The target is a bacterial N-acetyltransferase.

Target sequence: MVRRIENVKAAGLPWYLAEHEGDVVGYAYATKWRERSAYRFSVESTVYLRHGEGGKGLAGPLYEALIDQLRGAGVHAVIGGIAQPNEASVRLHEKLGFERVAMFKEVGKKFDRWLDVGYWELLL

Starting binder sequence: QYGIYEASKAEAKRKVKETILKQAAEDPEFGAFVRSGPTLAKAAERLAGAHTFNPNDEEDLSDDDLLQ

Backbone model:
């Protein structure tokens, strides 16, 4: 089936799931970075990997599947936010060619703690 | 043996919820956390070892989601 690539807006972009023994052990997806049309070629990525799964060679293939789909859809910039500290996520992003472009102090709050959030960017 | 596959947004969210609810039934501390009503993303993050943070993509778990 031939698919037409007419619009790189993130509406309807698929998720990628990693499963093991019937459980989701990881997922990756992307959403619009901003609603304004000037930003239609930029997305934010989200990658989840269950604790203990990072060293089993799963995270790279999962994220690469998403990135390959985004490249084929005409996305130009992929932006991943990483709550700090998270050295495993930082290493994963940098291994895949992302570069750090921002570090925002105490912009998130999770589990009663203020969190710094850094942003890594991949240009496709 | 891992399988990596493409899913629609709706199917992916359904499968993630199923995994969270299964873990909540098996782990009393995590189960109590899930019943407190976190978003789907917050529940997955508590299980996570490596991830990105995207505050604009959170979806709440509802009482209906938690009482199956």

None of these binders has been made or assayed; all structures and binding effects are computed predictions.

## Round 1: Positions 7, 22 and 57

With A7G, K22L and D57E, the binder is predicted to bind worse. In the starting design, Ala7 in the first strand touches target Leu17, Lys22 in the first helix forms a salt bridge with target Asp23, and Asp57 in the fourth helix hydrogen-bonds to target Tyr29 and Thr31. The variant cannot be placed reliably, so its contacts are unknown. The starting design remains the incumbent.

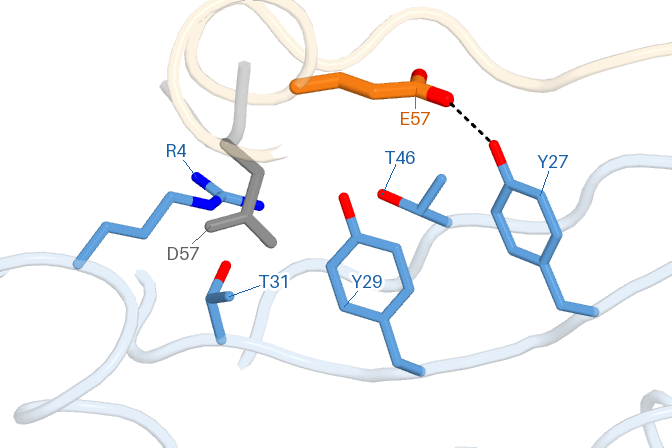
D57E near target Tyr27, Tyr29 and Thr31, with the old side chain gray, the new one orange and target residues blue. Each close-up shows one of several predicted models, with close polar atoms joined by dashes; the description keeps to bonds found in a majority of the models.

## Round 2: Positions 12 and 44

A12Q and A44D sharply decrease predicted affinity and are dropped. Both alanines sit in helices, Ala12 against target Trp15 and Leu17, and Ala44 against target Tyr27. Larger polar groups may fit poorly on these hydrophobic surfaces, but the variant's position is too uncertain to confirm this.

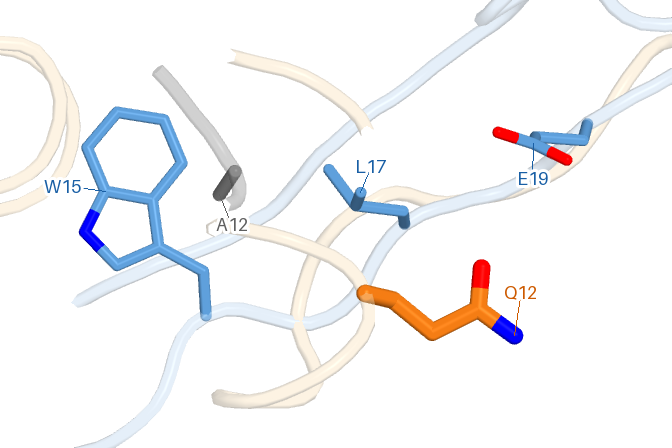
A12Q near target Trp15, Leu17 and Glu19, with the variant overlaid on the earlier pose.

## Round 3: Positions 12, 15 and 53

The combination of A12M, K15Y and F53Q is computed to be unfavorable and is set aside. Besides enlarging Ala12, it removes the charge that pairs Lys15 with target Glu19, and the ring of loop residue Phe53 that meets target Ala83 and Lys110. No dependable structure emerges to show which change matters.

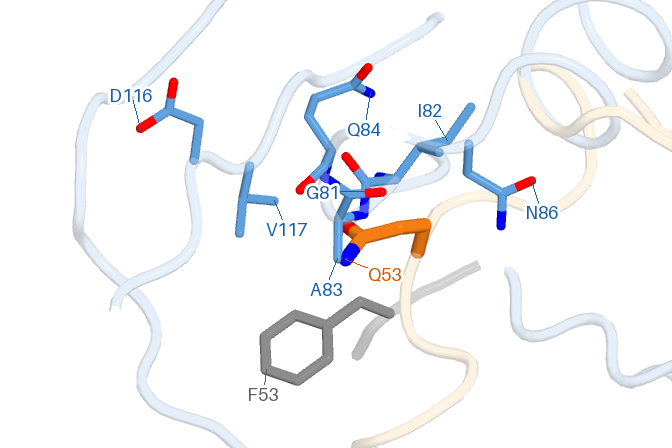
F53Q near target Gly81, Ile82, Ala83 and Val117, with the variant overlaid on the earlier pose.

## Round 4: Positions 16 and 45

V16I and E45I increase predicted affinity, giving a new incumbent. In the first helix, Ile16 keeps valine's contact with target Tyr27 and may fill the space beside the ring more fully. In the third helix, Ile45 gives up glutamate's salt bridge and only grazes target Lys110, so that bridge appears dispensable. Either edit could supply the gain.

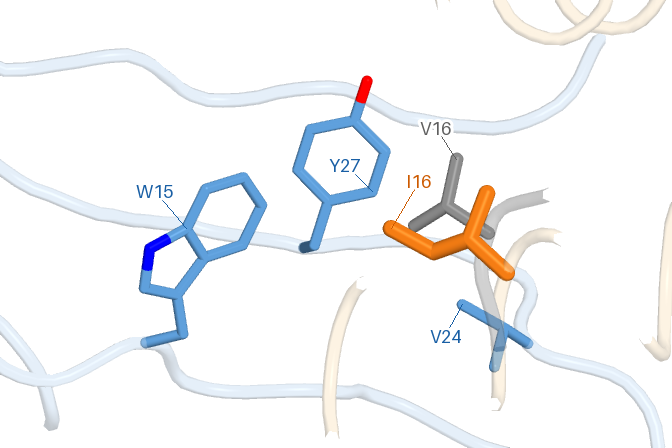
V16I beside target Trp15, Val24 and Tyr27.

## Round 5: Positions 3, 6 and 44

After G3S, E6D and A44Q, predicted affinity is about the same, and the incumbent stays. Ser3 preserves the backbone hydrogen bond to target Glu19. The shorter Asp6 reaches target Tyr16 but no longer Pro14, and binder Ala7 loses touch with target Leu17. Gln44 may compensate by lying against target Tyr27 and Tyr48 and hydrogen-bonding to the latter.

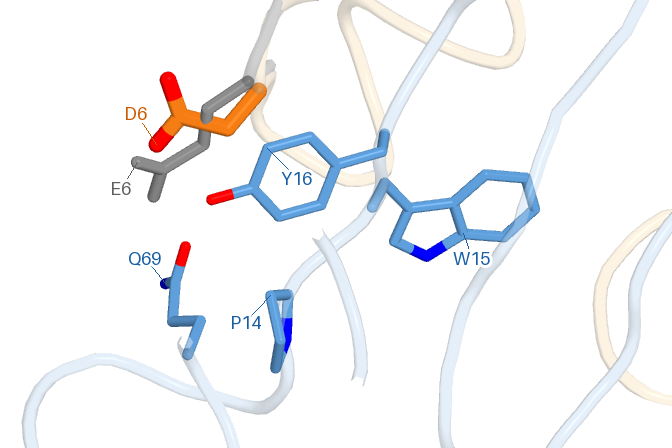
E6D beside target Pro14, Tyr16 and Gln69.

## Round 6: Positions 3 and 60

A binder carrying G3R and D60I is more likely to bind, by the model, and becomes the incumbent. Arg3 adds a salt bridge to its backbone pairing with target Glu19. In the fourth helix, Ile60 trades aspartate's hydrogen bond to target Tyr29 for wider contact across target Trp15, Tyr29 and Thr31. Charge pairing and burial of aromatic surface could both contribute.

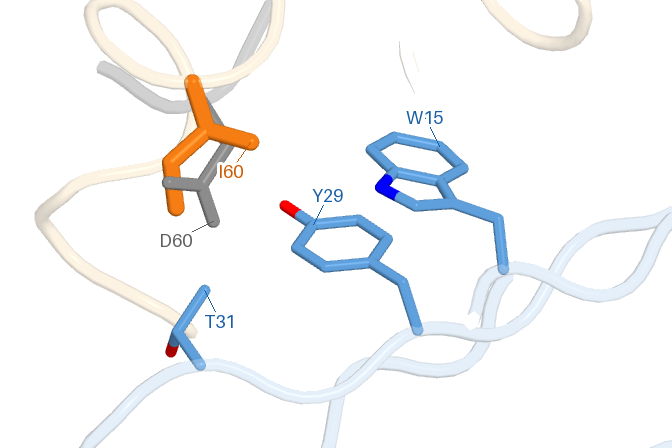
D60I beside target Trp15, Tyr29 and Thr31.

## Round 7: Positions 2 and 12

Y2L with A12E is computed to be strongly unfavorable, and neither is kept. The incumbent's Tyr2 rests against target His20, Val25 and Leu58 and hydrogen-bonds to target Glu53, which a leucine side chain cannot do. Glu12 would bring a charge toward hydrophobic target Trp15 and Leu17. Both explanations are tentative because the variant has no well-defined placement.

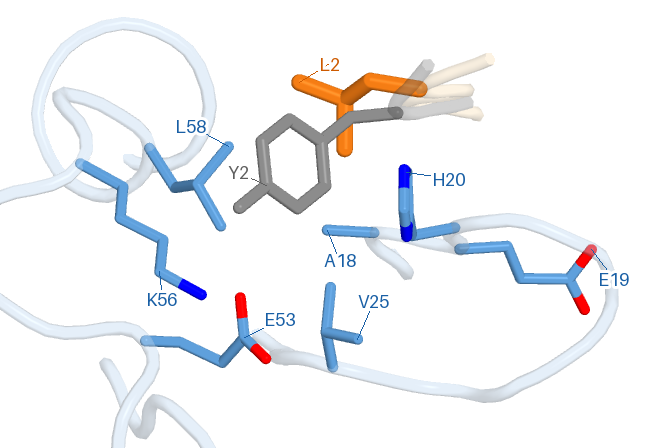
Y2L among target His20, Val25, Glu53 and Leu58.

## Round 8: Positions 4, 5 and 60

The variant with I4W, Y5E and I60L is predicted to bind far worse and is discarded. Its arrangement on the target is uncertain, leaving only the old contacts as clues. Tryptophan may overfill the site that Ile4 occupies among target Ala18, Leu58, Pro61 and Leu62. Glu5 may repel target Glu19, a hydrogen-bond partner of Tyr5. The effect of the conservative change to Leu60 cannot be separated out.

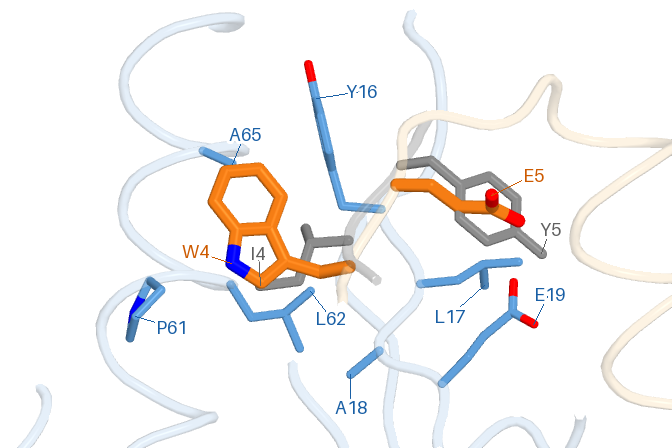
I4W and Y5E near target Ala18, Glu19, Pro61 and Leu62.

## Round 9: Positions 5, 50 and 57

Together, Y5R, A50I and D57E are computed to be favorable, and all pass into the incumbent. Arg5 retains the backbone bond to target Leu17 and replaces tyrosine's hydrogen bond to target Glu19 with a salt bridge. In the second strand, where Ala50 touched target Tyr48, Ile50 pairs with the backbone of target Leu49 and reaches target Ala88, Ser89 and Leu92. Glu57 hydrogen-bonds to target Tyr27 and Tyr29 instead of Tyr29 and Tyr48. D57E also appears in round 1, a reminder that a group's outcome need not apply to each member.

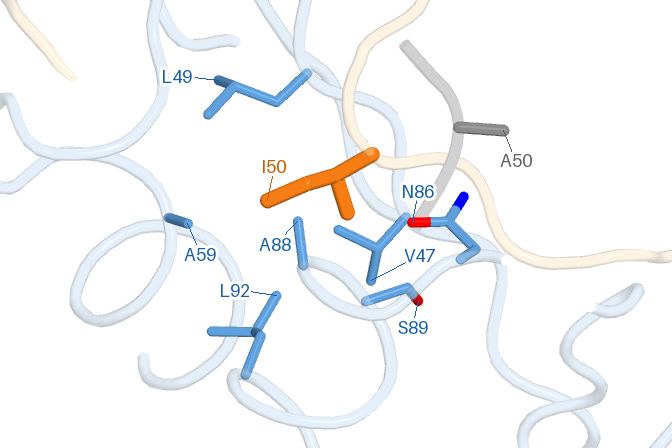
A50I among target Leu49, Ala88, Ser89 and Leu92.

## Round 10: Positions 15 and 44

With K15N and A44Y, predicted affinity decreases, so the incumbent holds. Lys15 lies along target Leu17, forms a salt bridge with target Glu19 and bonds to the backbone of target Gly22; the short, neutral Asn15 scarcely reaches the surface. Tyr44 gains contacts with target Val24, Tyr27 and Tyr48, but these may not repay the loss of lysine.

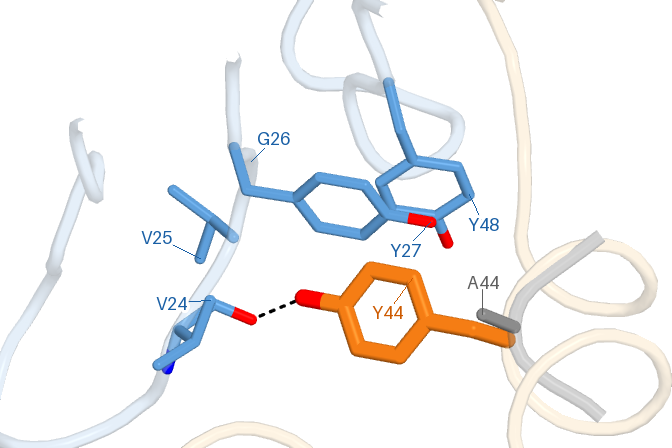
A44Y beside target Val24, Tyr27 and Tyr48.

## Round 11: Positions 6, 50 and 60

E6Q, I50L and I60M are computed to be roughly neutral and are not adopted. Gln6 stays against target Pro14 and Tyr16, adding a hydrogen bond to the latter. Leu50 still reaches target Ala88, Ser89 and Leu92, while Met60 still covers target Trp15 and Tyr29. Both hydrophobic sites seem tolerant of similarly sized side chains.

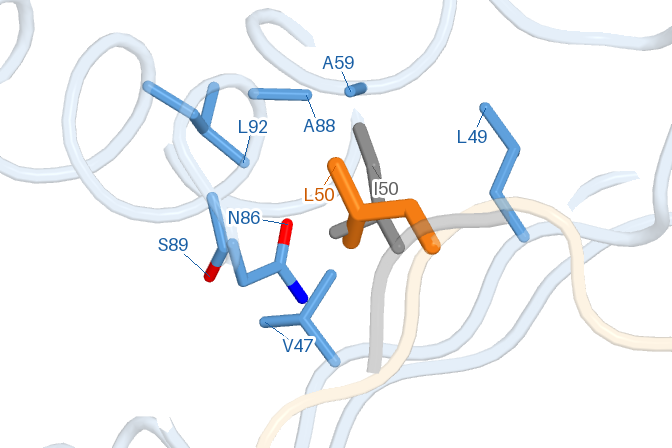
I50L among target Val47, Leu49, Ser89 and Leu92.

## Round 12: Positions 50 and 54

I50N and N54S make the design less likely to bind, by the model, and are dropped. Asn50 forfeits isoleucine's contacts and only brushes target Asn86, and binder residues 49 and 50 both lose their backbone bonds to target Leu49. Ser54 leaves target Glu44 but keeps the hydrogen bond to target Thr46, so loosening of the second strand seems the likelier cause.

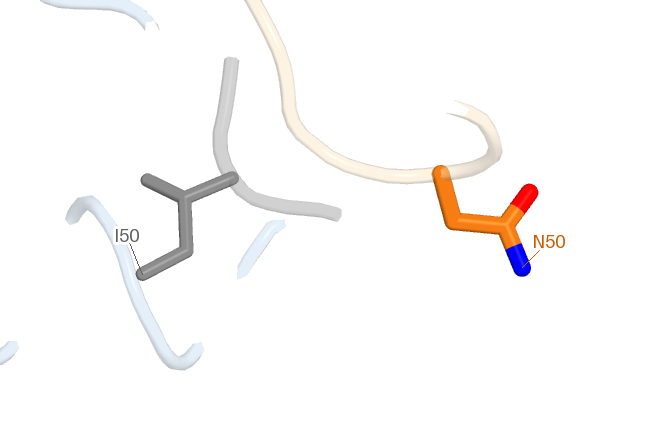
I50N with the old binder overlaid on the new pose and no target residue within drawing range.

## Round 13: Positions 9 and 52

The K9F and T52Y variant is predicted to bind worse, leaving the incumbent in place. Phe9 meets target Trp15, as lysine does. In the loop, however, Thr52 holds the backbone of target Val47 through both its own backbone and its hydroxyl, whereas Tyr52 makes only glancing contact. Binder Ile50 also parts from target Ala88 and Ser89, suggesting that the ring displaces this segment.

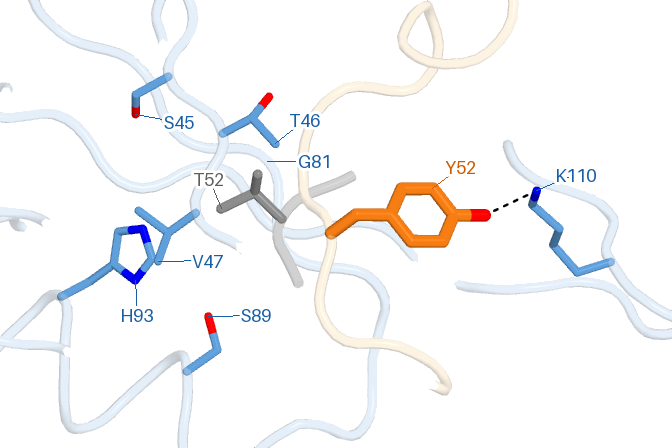
T52Y near target Thr46, Val47 and Gly81.

## Round 14: Positions 5, 6 and 48

R5E, E6K and A48E decrease predicted affinity, and none is retained. Glu5 puts a like charge beside target Glu19, probably turning arginine's attraction into repulsion. Lys6 loses contact with target Pro14. Unlike Ala48, Glu48 hardly engages target Tyr48, and neighboring binder Leu47 loses its backbone bond to target His51.

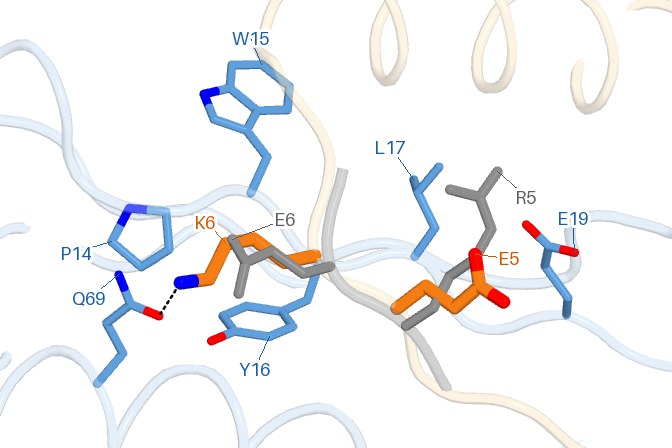
R5E and E6K near target Pro14, Tyr16, Leu17 and Glu19.

## Round 15: Positions 2 and 48

Pairing Y2L with A48T is computed to be unfavorable, and the incumbent stands. Leu2 still meets target Leu58 but lacks tyrosine's contact with target His20 and its hydrogen bonds to target Glu53 and Lys56. Thr48 touches target Tyr48 as alanine does, which points toward the missing phenol ring as the main cost.

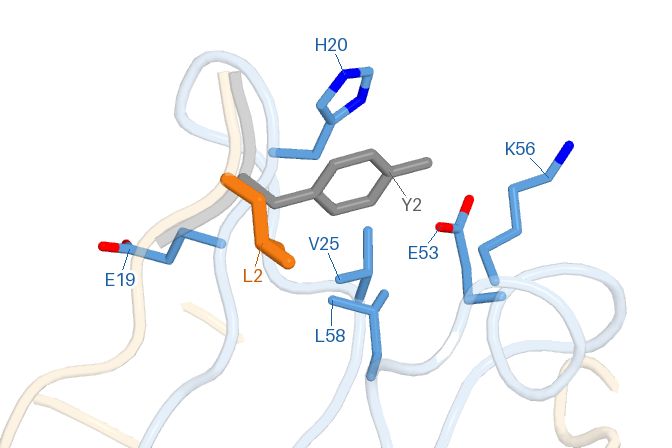
Y2L near target His20, Glu53, Lys56 and Leu58.

## Round 16: Positions 54 and 60

Given N54F and I60Y, the design is less likely to bind, by the model, and is set aside. Phe54 remains beside target Glu44 but cannot reproduce asparagine's hydrogen bond to target Thr46. Tyr60 touches target Thr31 in place of Trp15 and Tyr29, perhaps because a rigid ring cannot settle where an aliphatic chain does.

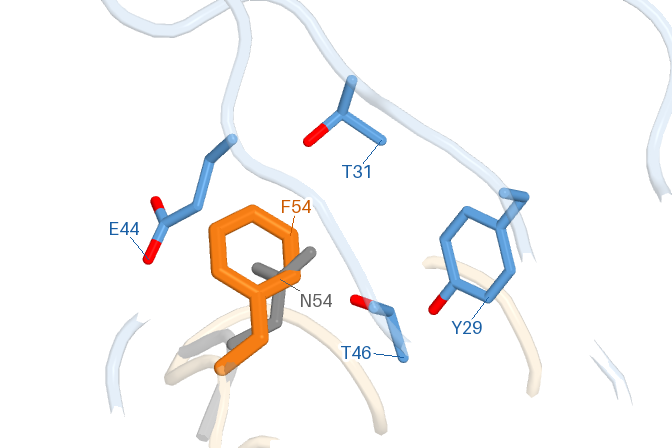
N54F near target Glu44 and Thr46.

## Round 17: Positions 50 and 55

I50M and P55K leave predicted affinity essentially unchanged and are not carried forward. Met50 preserves the backbone pairing and most of isoleucine's contacts, reaching target Leu49, Ser89 and Leu92. Binder residue 55 only skims target Glu44 as either proline or lysine, and the added charge forms no salt bridge.

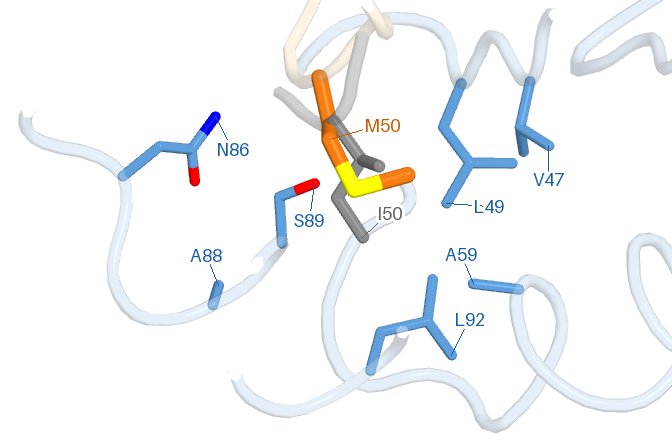
I50M among target Leu49, Ser89 and Leu92.

## Round 18: Positions 3, 7 and 52

With R3I, A7N and T52F, the binder is predicted to bind worse, and the incumbent remains. Ile3 and Asn7 keep their backbone bonds to target Glu19 and Trp15, respectively, although the positive charge at position 3 is gone. Phe52 touches target Val47 and His93 but loses threonine's hydrogen bonds to the former. As in round 13, an aromatic ring appears to be a poor substitute for those bonds.

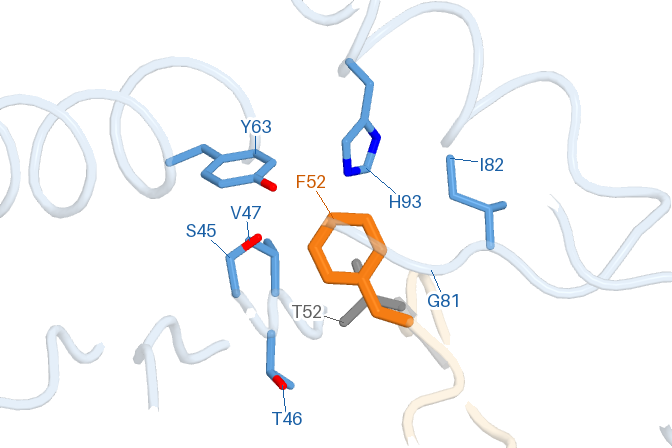
T52F near target Thr46, Val47 and His93.

## Round 19: Positions 48, 50 and 51

A48F, I50A and H51V increase predicted affinity, and the variant becomes the incumbent. Where Ala48 touches only target Tyr48, Phe48 spreads across target Val24, Val25, Tyr27, Tyr48, Leu49 and Arg50. Val51 exchanges histidine's contact with target Tyr48 for contact with target Val47 and Leu49, plus backbone hydrogen bonds to target Val47 and Ser89. Ala50 surrenders isoleucine's contacts and touches target Tyr48 instead, so the gains on either side plausibly outweigh that loss.

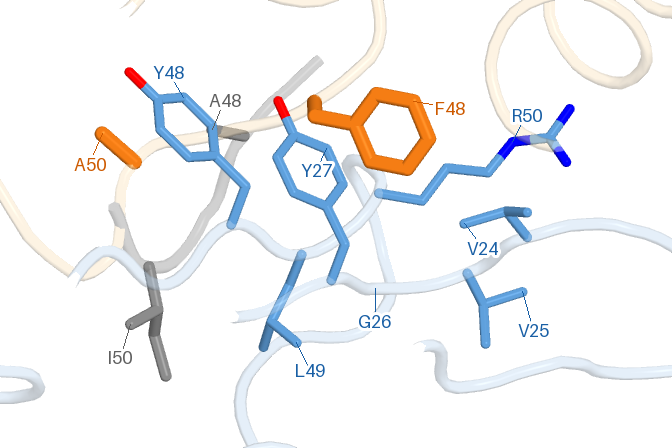
A48F and I50A near target Val24, Val25, Tyr27, Tyr48 and Arg50.

## What the predictions favor

The incumbent from round 19 is the best design overall and is predicted to bind far better than the start. It carries G3R, Y5R, V16I, E45I, A48F, H51V, D57E and D60I.

Final binder sequence: QYRIREASKAEAKRKIKETILKQAAEDPEFGAFVRSGPTLAKAAIRLFGAVTFNPNEEEILSDDDLLQ

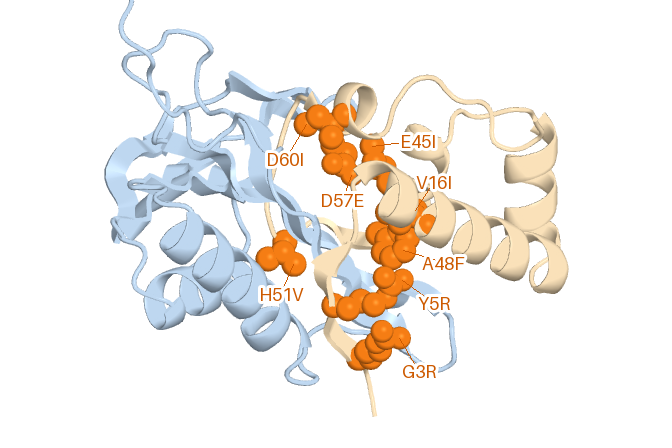
The final complex, with the target pale blue, the binder pale orange and side chains that differ from the start as orange spheres.

The predictions favor backbone pairing along two target strands: binder residues 3 to 7 run beside target Trp15 to Glu19, and binder residues 47 to 52 beside target Val47 to His51. Because the edits come in groups, the side-chain preferences around this frame are inferences.

Hydrophobic contact rests on binder Ile4 near target Pro61 and Leu62, Ile16 on target Tyr27, Phe53 on target Ala83, and isoleucine or methionine at position 60 over target Trp15 and Tyr29. The second strand does best with Phe48 and Val51 around a small Ala50; without that pair, isoleucine, leucine or methionine suits position 50. Target Glu19 favors positive neighbors, notably binder Arg5 and Lys15, while binder Thr52, Asn54 and Glu57 supply hydrogen bonds and Tyr2 lays a ring against target His20.

The predictions argue against enlarging binder Ile4 or Ala12, placing an acid at position 5 or 48, putting asparagine at 15 or 50, replacing Tyr2 with leucine, and introducing aromatic rings at 52, 54 or 60. Added bulk appears most useful where it covers nonpolar target surface while keeping the strands paired.